Side-chain swaps in an antibody Fv against a bacterial toxin

Toxin sequence: MIEYEWDEAKRLSNLADHKLDFVDAWRVYEATDKVTHKSLYPHEERWVDLAEVEAVVLLLVYTMRGEAVRCISFRRAKRGRERNLYDGQDG

Starting Fv: VH: QVQLVQSGAEVKKPGASVKVSCKASGYIFTDYYMHWVRQAPGQGLEWMGRISPMSGEAKYAPRLQDRVTMTRDTSTSTVYMELSSLRSEDTAVYYCARADFVFYEPFEYWGQGTTVTVSS VL: DVVMTQSPLSLPVTLGQPASISCKSSQSLVFSNGYNLLNWFQQRPGQSPRRLIYEGSNRDSGVPDRFSGSGSGTDFTLKISRVEAEDVGVYYCMQYLYDPYTFGQGTRLEIK

The site spanned toxin strands, loops and helices. VH Phe101, Val102 and Phe103 in CDR-H3 covered a largely hydrophobic patch including toxin Val48, Leu59, Val61, Ile72 and Leu85. VH Tyr104 and CDR-L1 gathered around the toxin's Leu40 to Pro42 loop, while CDR-H1 and CDR-H2 met a polar rim including toxin Lys10, His18, Arg46 and Lys78.

Binder residues are marked VH or VL and numbered sequentially along each chain. All structures and outcomes here are a model's predictions, plausible but untested by experiment. Each variant was compared with the parent sequence, the best design up to that point.

Once VH p.Phe101Asp + VL p.Phe31Tyr was introduced, the predicted interaction weakened. VH Phe101 had rested against toxin Arg46, Ile72 and Ser73, and VL Phe31 against toxin Lys38, Leu40 and Pro42. The variant could not be placed reliably, so a penalty for burying aspartate was only a possible explanation.

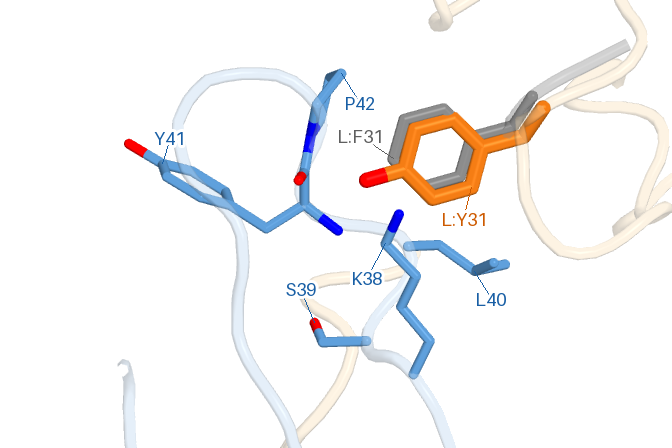
VL p.Phe31Tyr is overlaid on the parent pose near toxin Lys38 to Pro42, with the old side chain gray, the new orange and toxin residues blue. Throughout, dashed lines are the polar contacts of just the one model drawn; the discussion ignores those that don't recur across predictions.

The computed effect of VH p.Met54Arg + VH p.Val102Glu on binding was negative. VH Met54 had touched toxin Lys10, and VH Val102 had nestled among toxin Val48, Leu59 and Val61. No dependable structure emerged, but either arginine beside lysine or a carboxylate among hydrocarbons could have been costly.

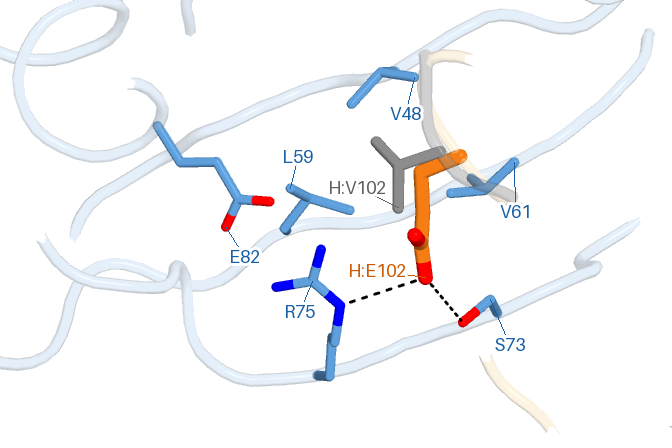
VH p.Val102Glu is shown with toxin Val48, Leu59 and Val61.

The VH p.Tyr33His + VH p.Val102Ala variant was predicted to bind about as tightly as the parent sequence. Histidine stayed against toxin Tyr41 but lost the hydrogen bond to toxin Arg46. Alanine gave up valine's hydrophobic contacts while keeping the backbone bond to toxin Ser39. The contacts did not explain this tolerance, and neither swap was kept.

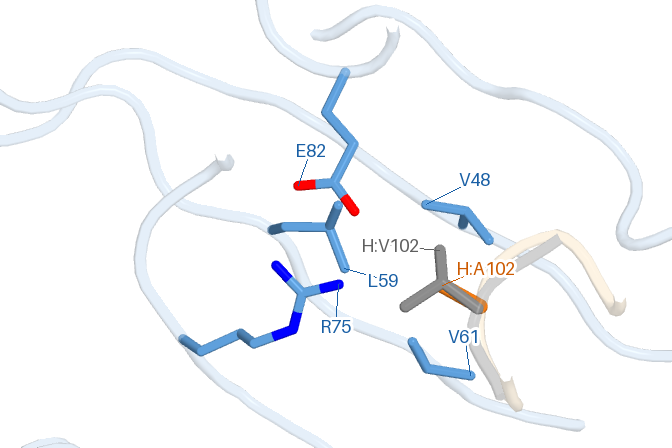
VH p.Val102Ala is shown with toxin Val48, Leu59 and Val61.

The modelled affinity conferred by VH p.Tyr33Phe + VL p.Leu37Val trailed that of the parent sequence. The first swap removed the hydroxyl that had bonded to toxin Arg46, and the second shortened a side chain lying against toxin Leu40 and Pro42. Without a trustworthy pose, the cause remained open.

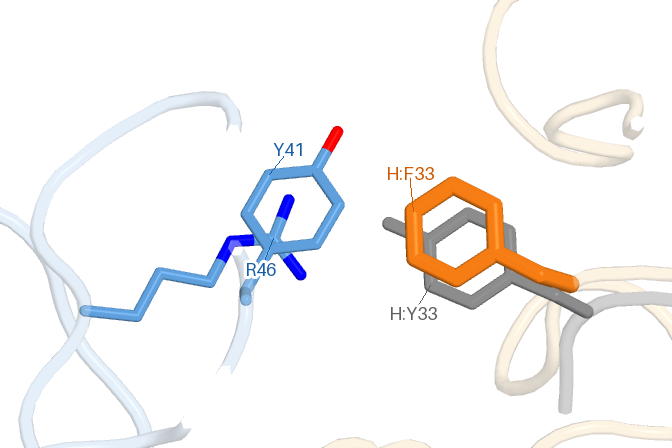
VH p.Tyr33Phe is shown with toxin Tyr41 and Arg46.

What VH p.Ile28Thr + VL p.Phe31Tyr did, basically, was leave predicted binding as it was. Threonine still met toxin Asp17 and His18. Tyrosine lost toxin Lys38, kept Leu40 and Pro42, and bonded to the toxin's Tyr41 backbone. The pair was not kept, but its tolerance suggested that VH Asp101 had been the first variant's greater liability.

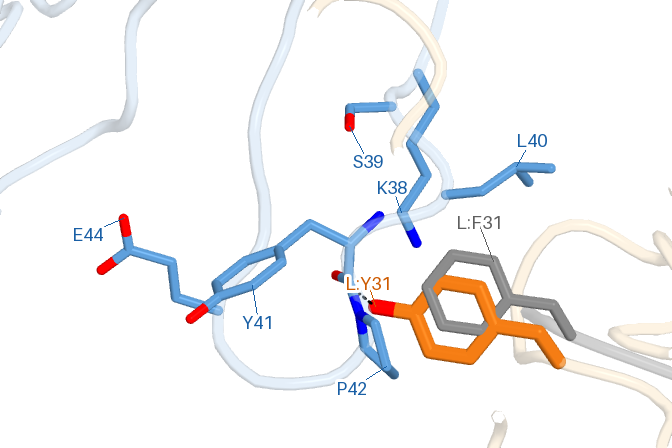
VL p.Phe31Tyr is shown with toxin Lys38 to Pro42.

For VH p.Glu108Asn + VL p.Phe31Arg, the computed verdict was an impaired binder. VH Glu108 had made no lasting toxin contact, whereas VL Phe31 had covered toxin Lys38, Leu40 and Pro42. Arginine may have suited that nonpolar loop and its lysine poorly, although the variant's placement was too uncertain to tell.

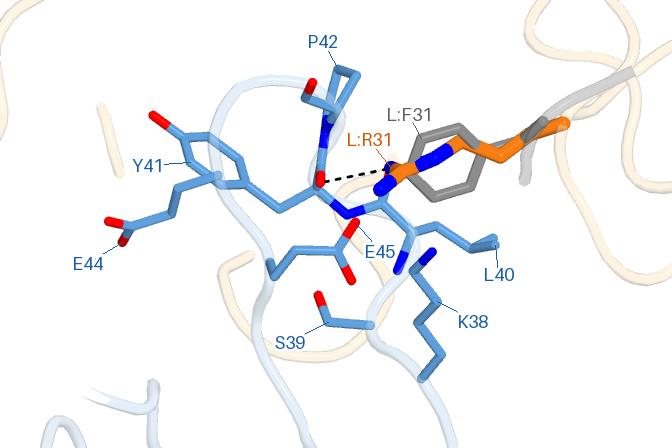
VL p.Phe31Arg is shown with toxin Lys38, Leu40 and Pro42.

Once VH p.Ile28Leu + VL p.Tyr101Ala was introduced, the predicted interaction persisted essentially unaltered. Leucine preserved the contacts with toxin Asp17 and His18. VL Tyr101 had only grazed toxin His43, which now bonded to VL Asp99 instead of VH Arg50, perhaps an even exchange. The starting Fv remained the parent sequence.

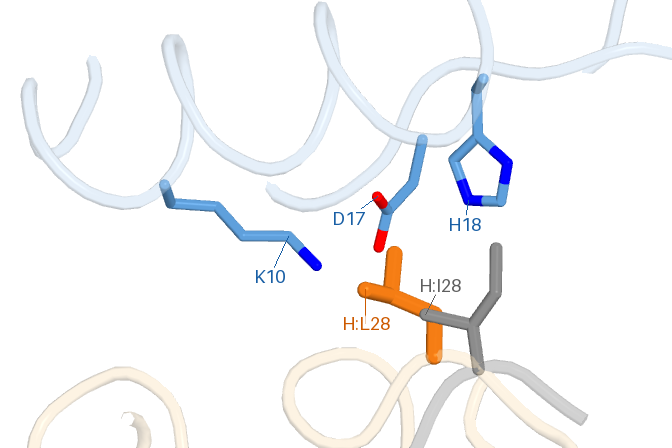
VH p.Ile28Leu is shown with toxin Lys10, Asp17 and His18.

The effect of VH p.Tyr33Phe + VH p.Ser52Glu on predicted binding was strongly positive. Phenylalanine stayed against toxin Tyr41 but gave up the hydrogen bond to toxin Arg46. Glutamate, replacing a serine with no stable contact, formed a salt bridge to that arginine, plausibly giving it a better partner. Hydrogen bonds also appeared from VH Thr30, Asp31 and Arg50 to toxin Lys10, Ser73 and Tyr41, respectively, while VH Arg50 lost its bond to toxin His43. Both swaps entered the parent sequence.

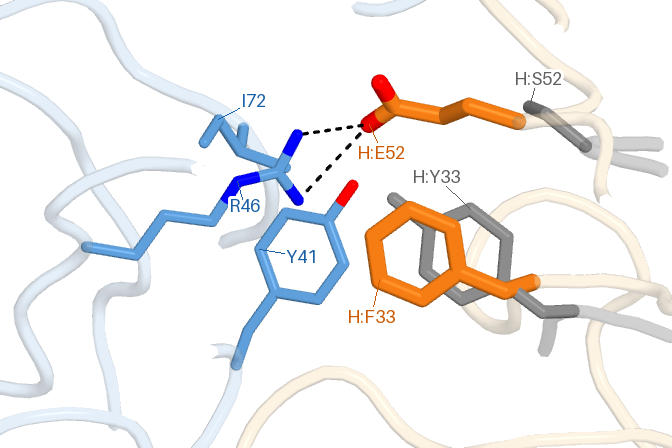
VH p.Tyr33Phe + VH p.Ser52Glu is shown with toxin Tyr41, Arg46 and Ile72.

The VH p.Phe33Tyr + VH p.Tyr104Pro variant was predicted to bind far less tightly than the new parent sequence. The restored VH Tyr33 still touched toxin Tyr41. VH Tyr104 had spanned toxin Leu40, Tyr41 and Pro42, but proline reached only Leu40. Lost aromatic packing and a constrained backbone were plausible causes, though the reversion could also have contributed.

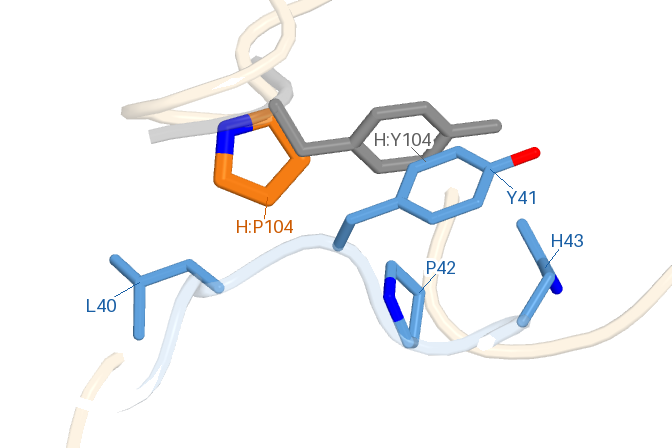
VH p.Tyr104Pro is shown with toxin Leu40 to His43.

The predicted affinity conferred by VH p.Phe103Trp + VL p.Tyr101Ile far exceeded that of the parent sequence. Tryptophan kept toxin His37, Glu82 and Leu85, traded toxin Arg81 for Val48, and added a hydrogen bond to Glu82. Its larger ring and indole NH seemed suited to a hydrophobic pocket with an acidic edge. Isoleucine lost tyrosine's contacts with toxin His43, which bonded to VH Arg50 again, and VH Glu52 gained a salt bridge to toxin Lys10. Both swaps were carried forward, their separate contributions unresolved.

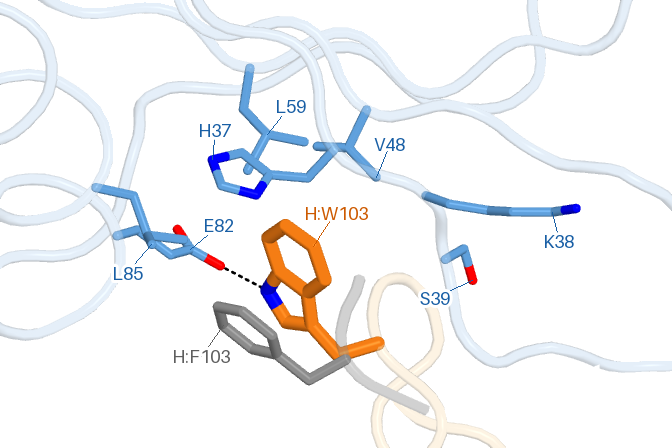
VH p.Phe103Trp is shown with toxin His37, Val48, Glu82 and Leu85.

What VH p.Asp31Met + VH p.Arg50Val did was sharply reduce modelled binding. VH Asp31 had made a hydrogen bond to toxin His18 and a salt bridge to toxin Lys78, whereas methionine merely lay against toxin His18 and Arg75. Valine lost arginine's bond to toxin His43. The new packing apparently could not repay these combined polar losses.

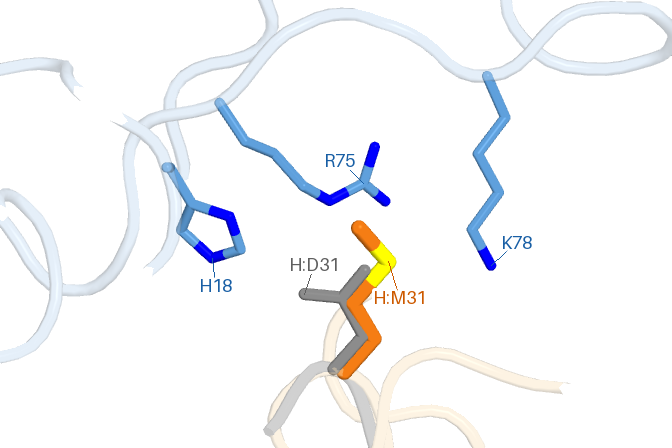
VH p.Asp31Met is shown with toxin His18, Arg75 and Lys78.

For VH p.Glu52Gly + VL p.Leu37Gly, the predicted verdict was a greatly impaired binder. Glutamate's salt bridge to toxin Lys10 and leucine's contact with toxin Leu40 both vanished, and VL Phe31 lost touch with toxin Lys38. The glycines may also have loosened their loops.

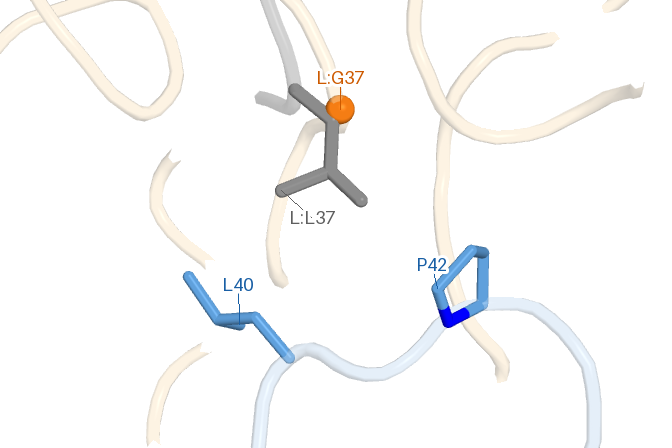
VL p.Leu37Gly is shown with toxin Leu40 and Pro42.

Once VH p.Glu52Ser + VH p.Trp103Tyr was introduced, the computed interaction weakened greatly. Serine lost the bridge to toxin Lys10. Tyrosine retained toxin Val48 and Leu85 and gained a backbone bond with toxin Leu40, but no longer engaged toxin His37 or Glu82. The missing charge, the smaller ring or both could have been responsible.

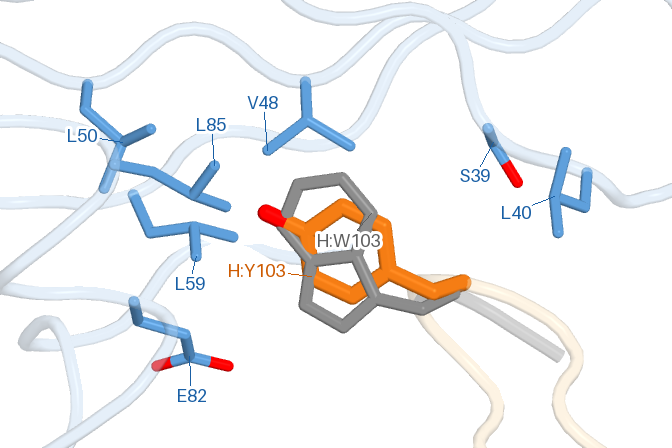
VH p.Trp103Tyr is shown with toxin Leu40, Val48, Glu82 and Leu85.

The predicted effect of VH p.Thr30Gln + VH p.Asp31Gln was roughly neutral. VH Gln30 touched toxin Asp17 without threonine's hydrogen bond. VH Gln31 lay against toxin His18 and Arg75 and replaced the salt bridge to toxin Lys78 with a hydrogen bond. VH Asp100 picked up a bridge to that lysine, which may have compensated. The parent sequence was retained.

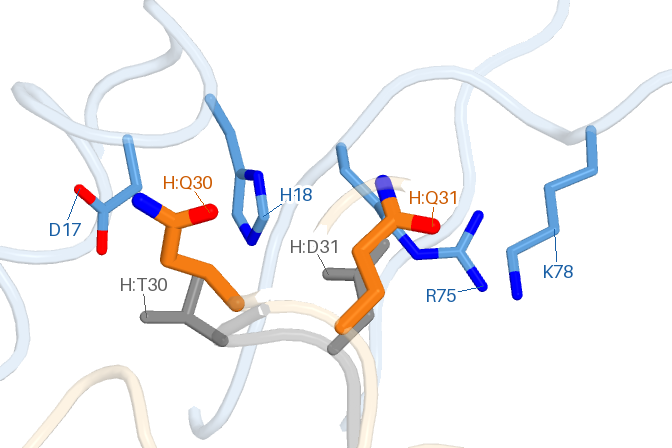
VH p.Thr30Gln + VH p.Asp31Gln is shown with toxin Asp17, His18, Arg75 and Lys78.

The VH p.Ile28Thr + VH p.Trp103Phe variant was expected to bind far less tightly than the parent sequence. Threonine lost isoleucine's contact with toxin His18. Phenylalanine met toxin Val48, Arg81 and Leu85 and made a backbone bond with toxin Leu40, but lost toxin His37 and Glu82. Since VH Thr28 had been tolerated earlier, albeit in another background, losing tryptophan seemed the likelier cause.

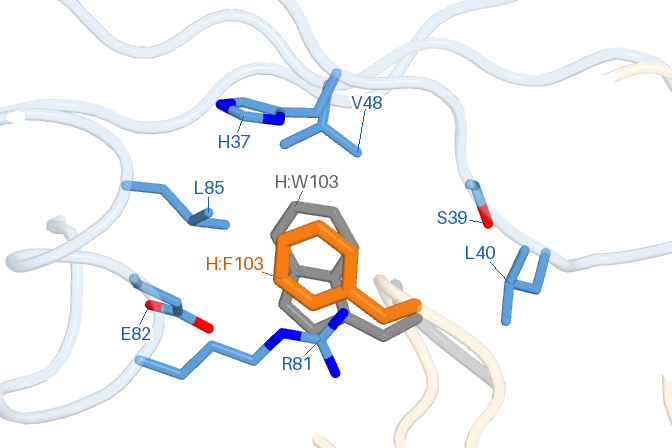
VH p.Trp103Phe is shown with toxin His37, Val48, Arg81, Glu82 and Leu85.

The modelled affinity conferred by VH p.Phe101Trp + VL p.Asn33Val fell far below that of the parent sequence. Tryptophan kept toxin Ile72 and Ser73 and added toxin Arg46, while valine lost asparagine's contact with toxin Lys38. VH Val102 also lost toxin Leu59, and VH Arg50 its bond to toxin His43. The bulkier ring may have unsettled the fit, but neither swap was tested alone.

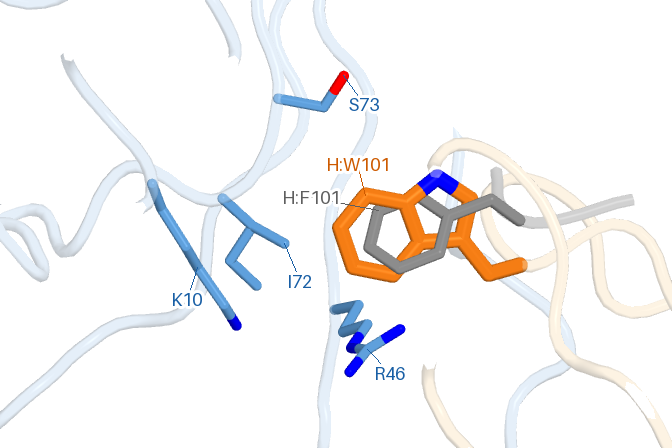
VH p.Phe101Trp is shown with toxin Lys10, Arg46, Ile72 and Ser73.

The best design carried VH p.Tyr33Phe + VH p.Ser52Glu + VH p.Phe103Trp + VL p.Tyr101Ile. Its interface was modelled with confidence, and it was predicted to bind far better than the starting Fv.

Final Fv: VH: QVQLVQSGAEVKKPGASVKVSCKASGYIFTDYFMHWVRQAPGQGLEWMGRIEPMSGEAKYAPRLQDRVTMTRDTSTSTVYMELSSLRSEDTAVYYCARADFVWYEPFEYWGQGTTVTVSS VL: DVVMTQSPLSLPVTLGQPASISCKSSQSLVFSNGYNLLNWFQQRPGQSPRRLIYEGSNRDSGVPDRFSGSGSGTDFTLKISRVEAEDVGVYYCMQYLYDPITFGQGTRLEIK

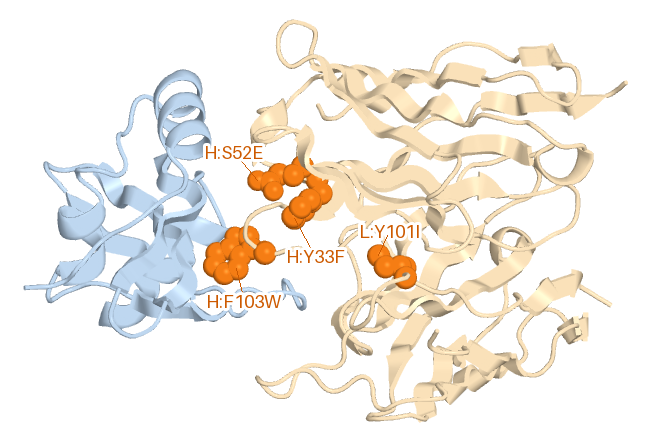
The final complex is shown with the toxin pale blue, the Fv pale orange and side chains that differ from the start as orange spheres.

Overall, the predictions favored an aromatic CDR-H3: phenylalanine at VH 101 against toxin Ile72, tryptophan at VH 103 reaching toxin Val48, Leu85 and Glu82, and tyrosine at VH 104 along the toxin's Leu40 to Pro42 loop. An aromatic ring at VL 31 and leucine at VL 37 completed that loop's cover. At the rim, they favored phenylalanine at VH 33 together with glutamate at VH 52 near toxin Lys10 and Arg46, plus hydrogen-bonding side chains at VH 31 and VH 50.

VH 28, VH 30 and VL 101 appeared more forgiving, and VH 102 accepted alanine. Because every swap came paired, the cautions remained inferences: avoid charges at VH 101, VH 102 and VL 31, extra bulk at VH 101, smaller rings at VH 103, proline at VH 104, and shorter side chains at VH 52 or VL 37.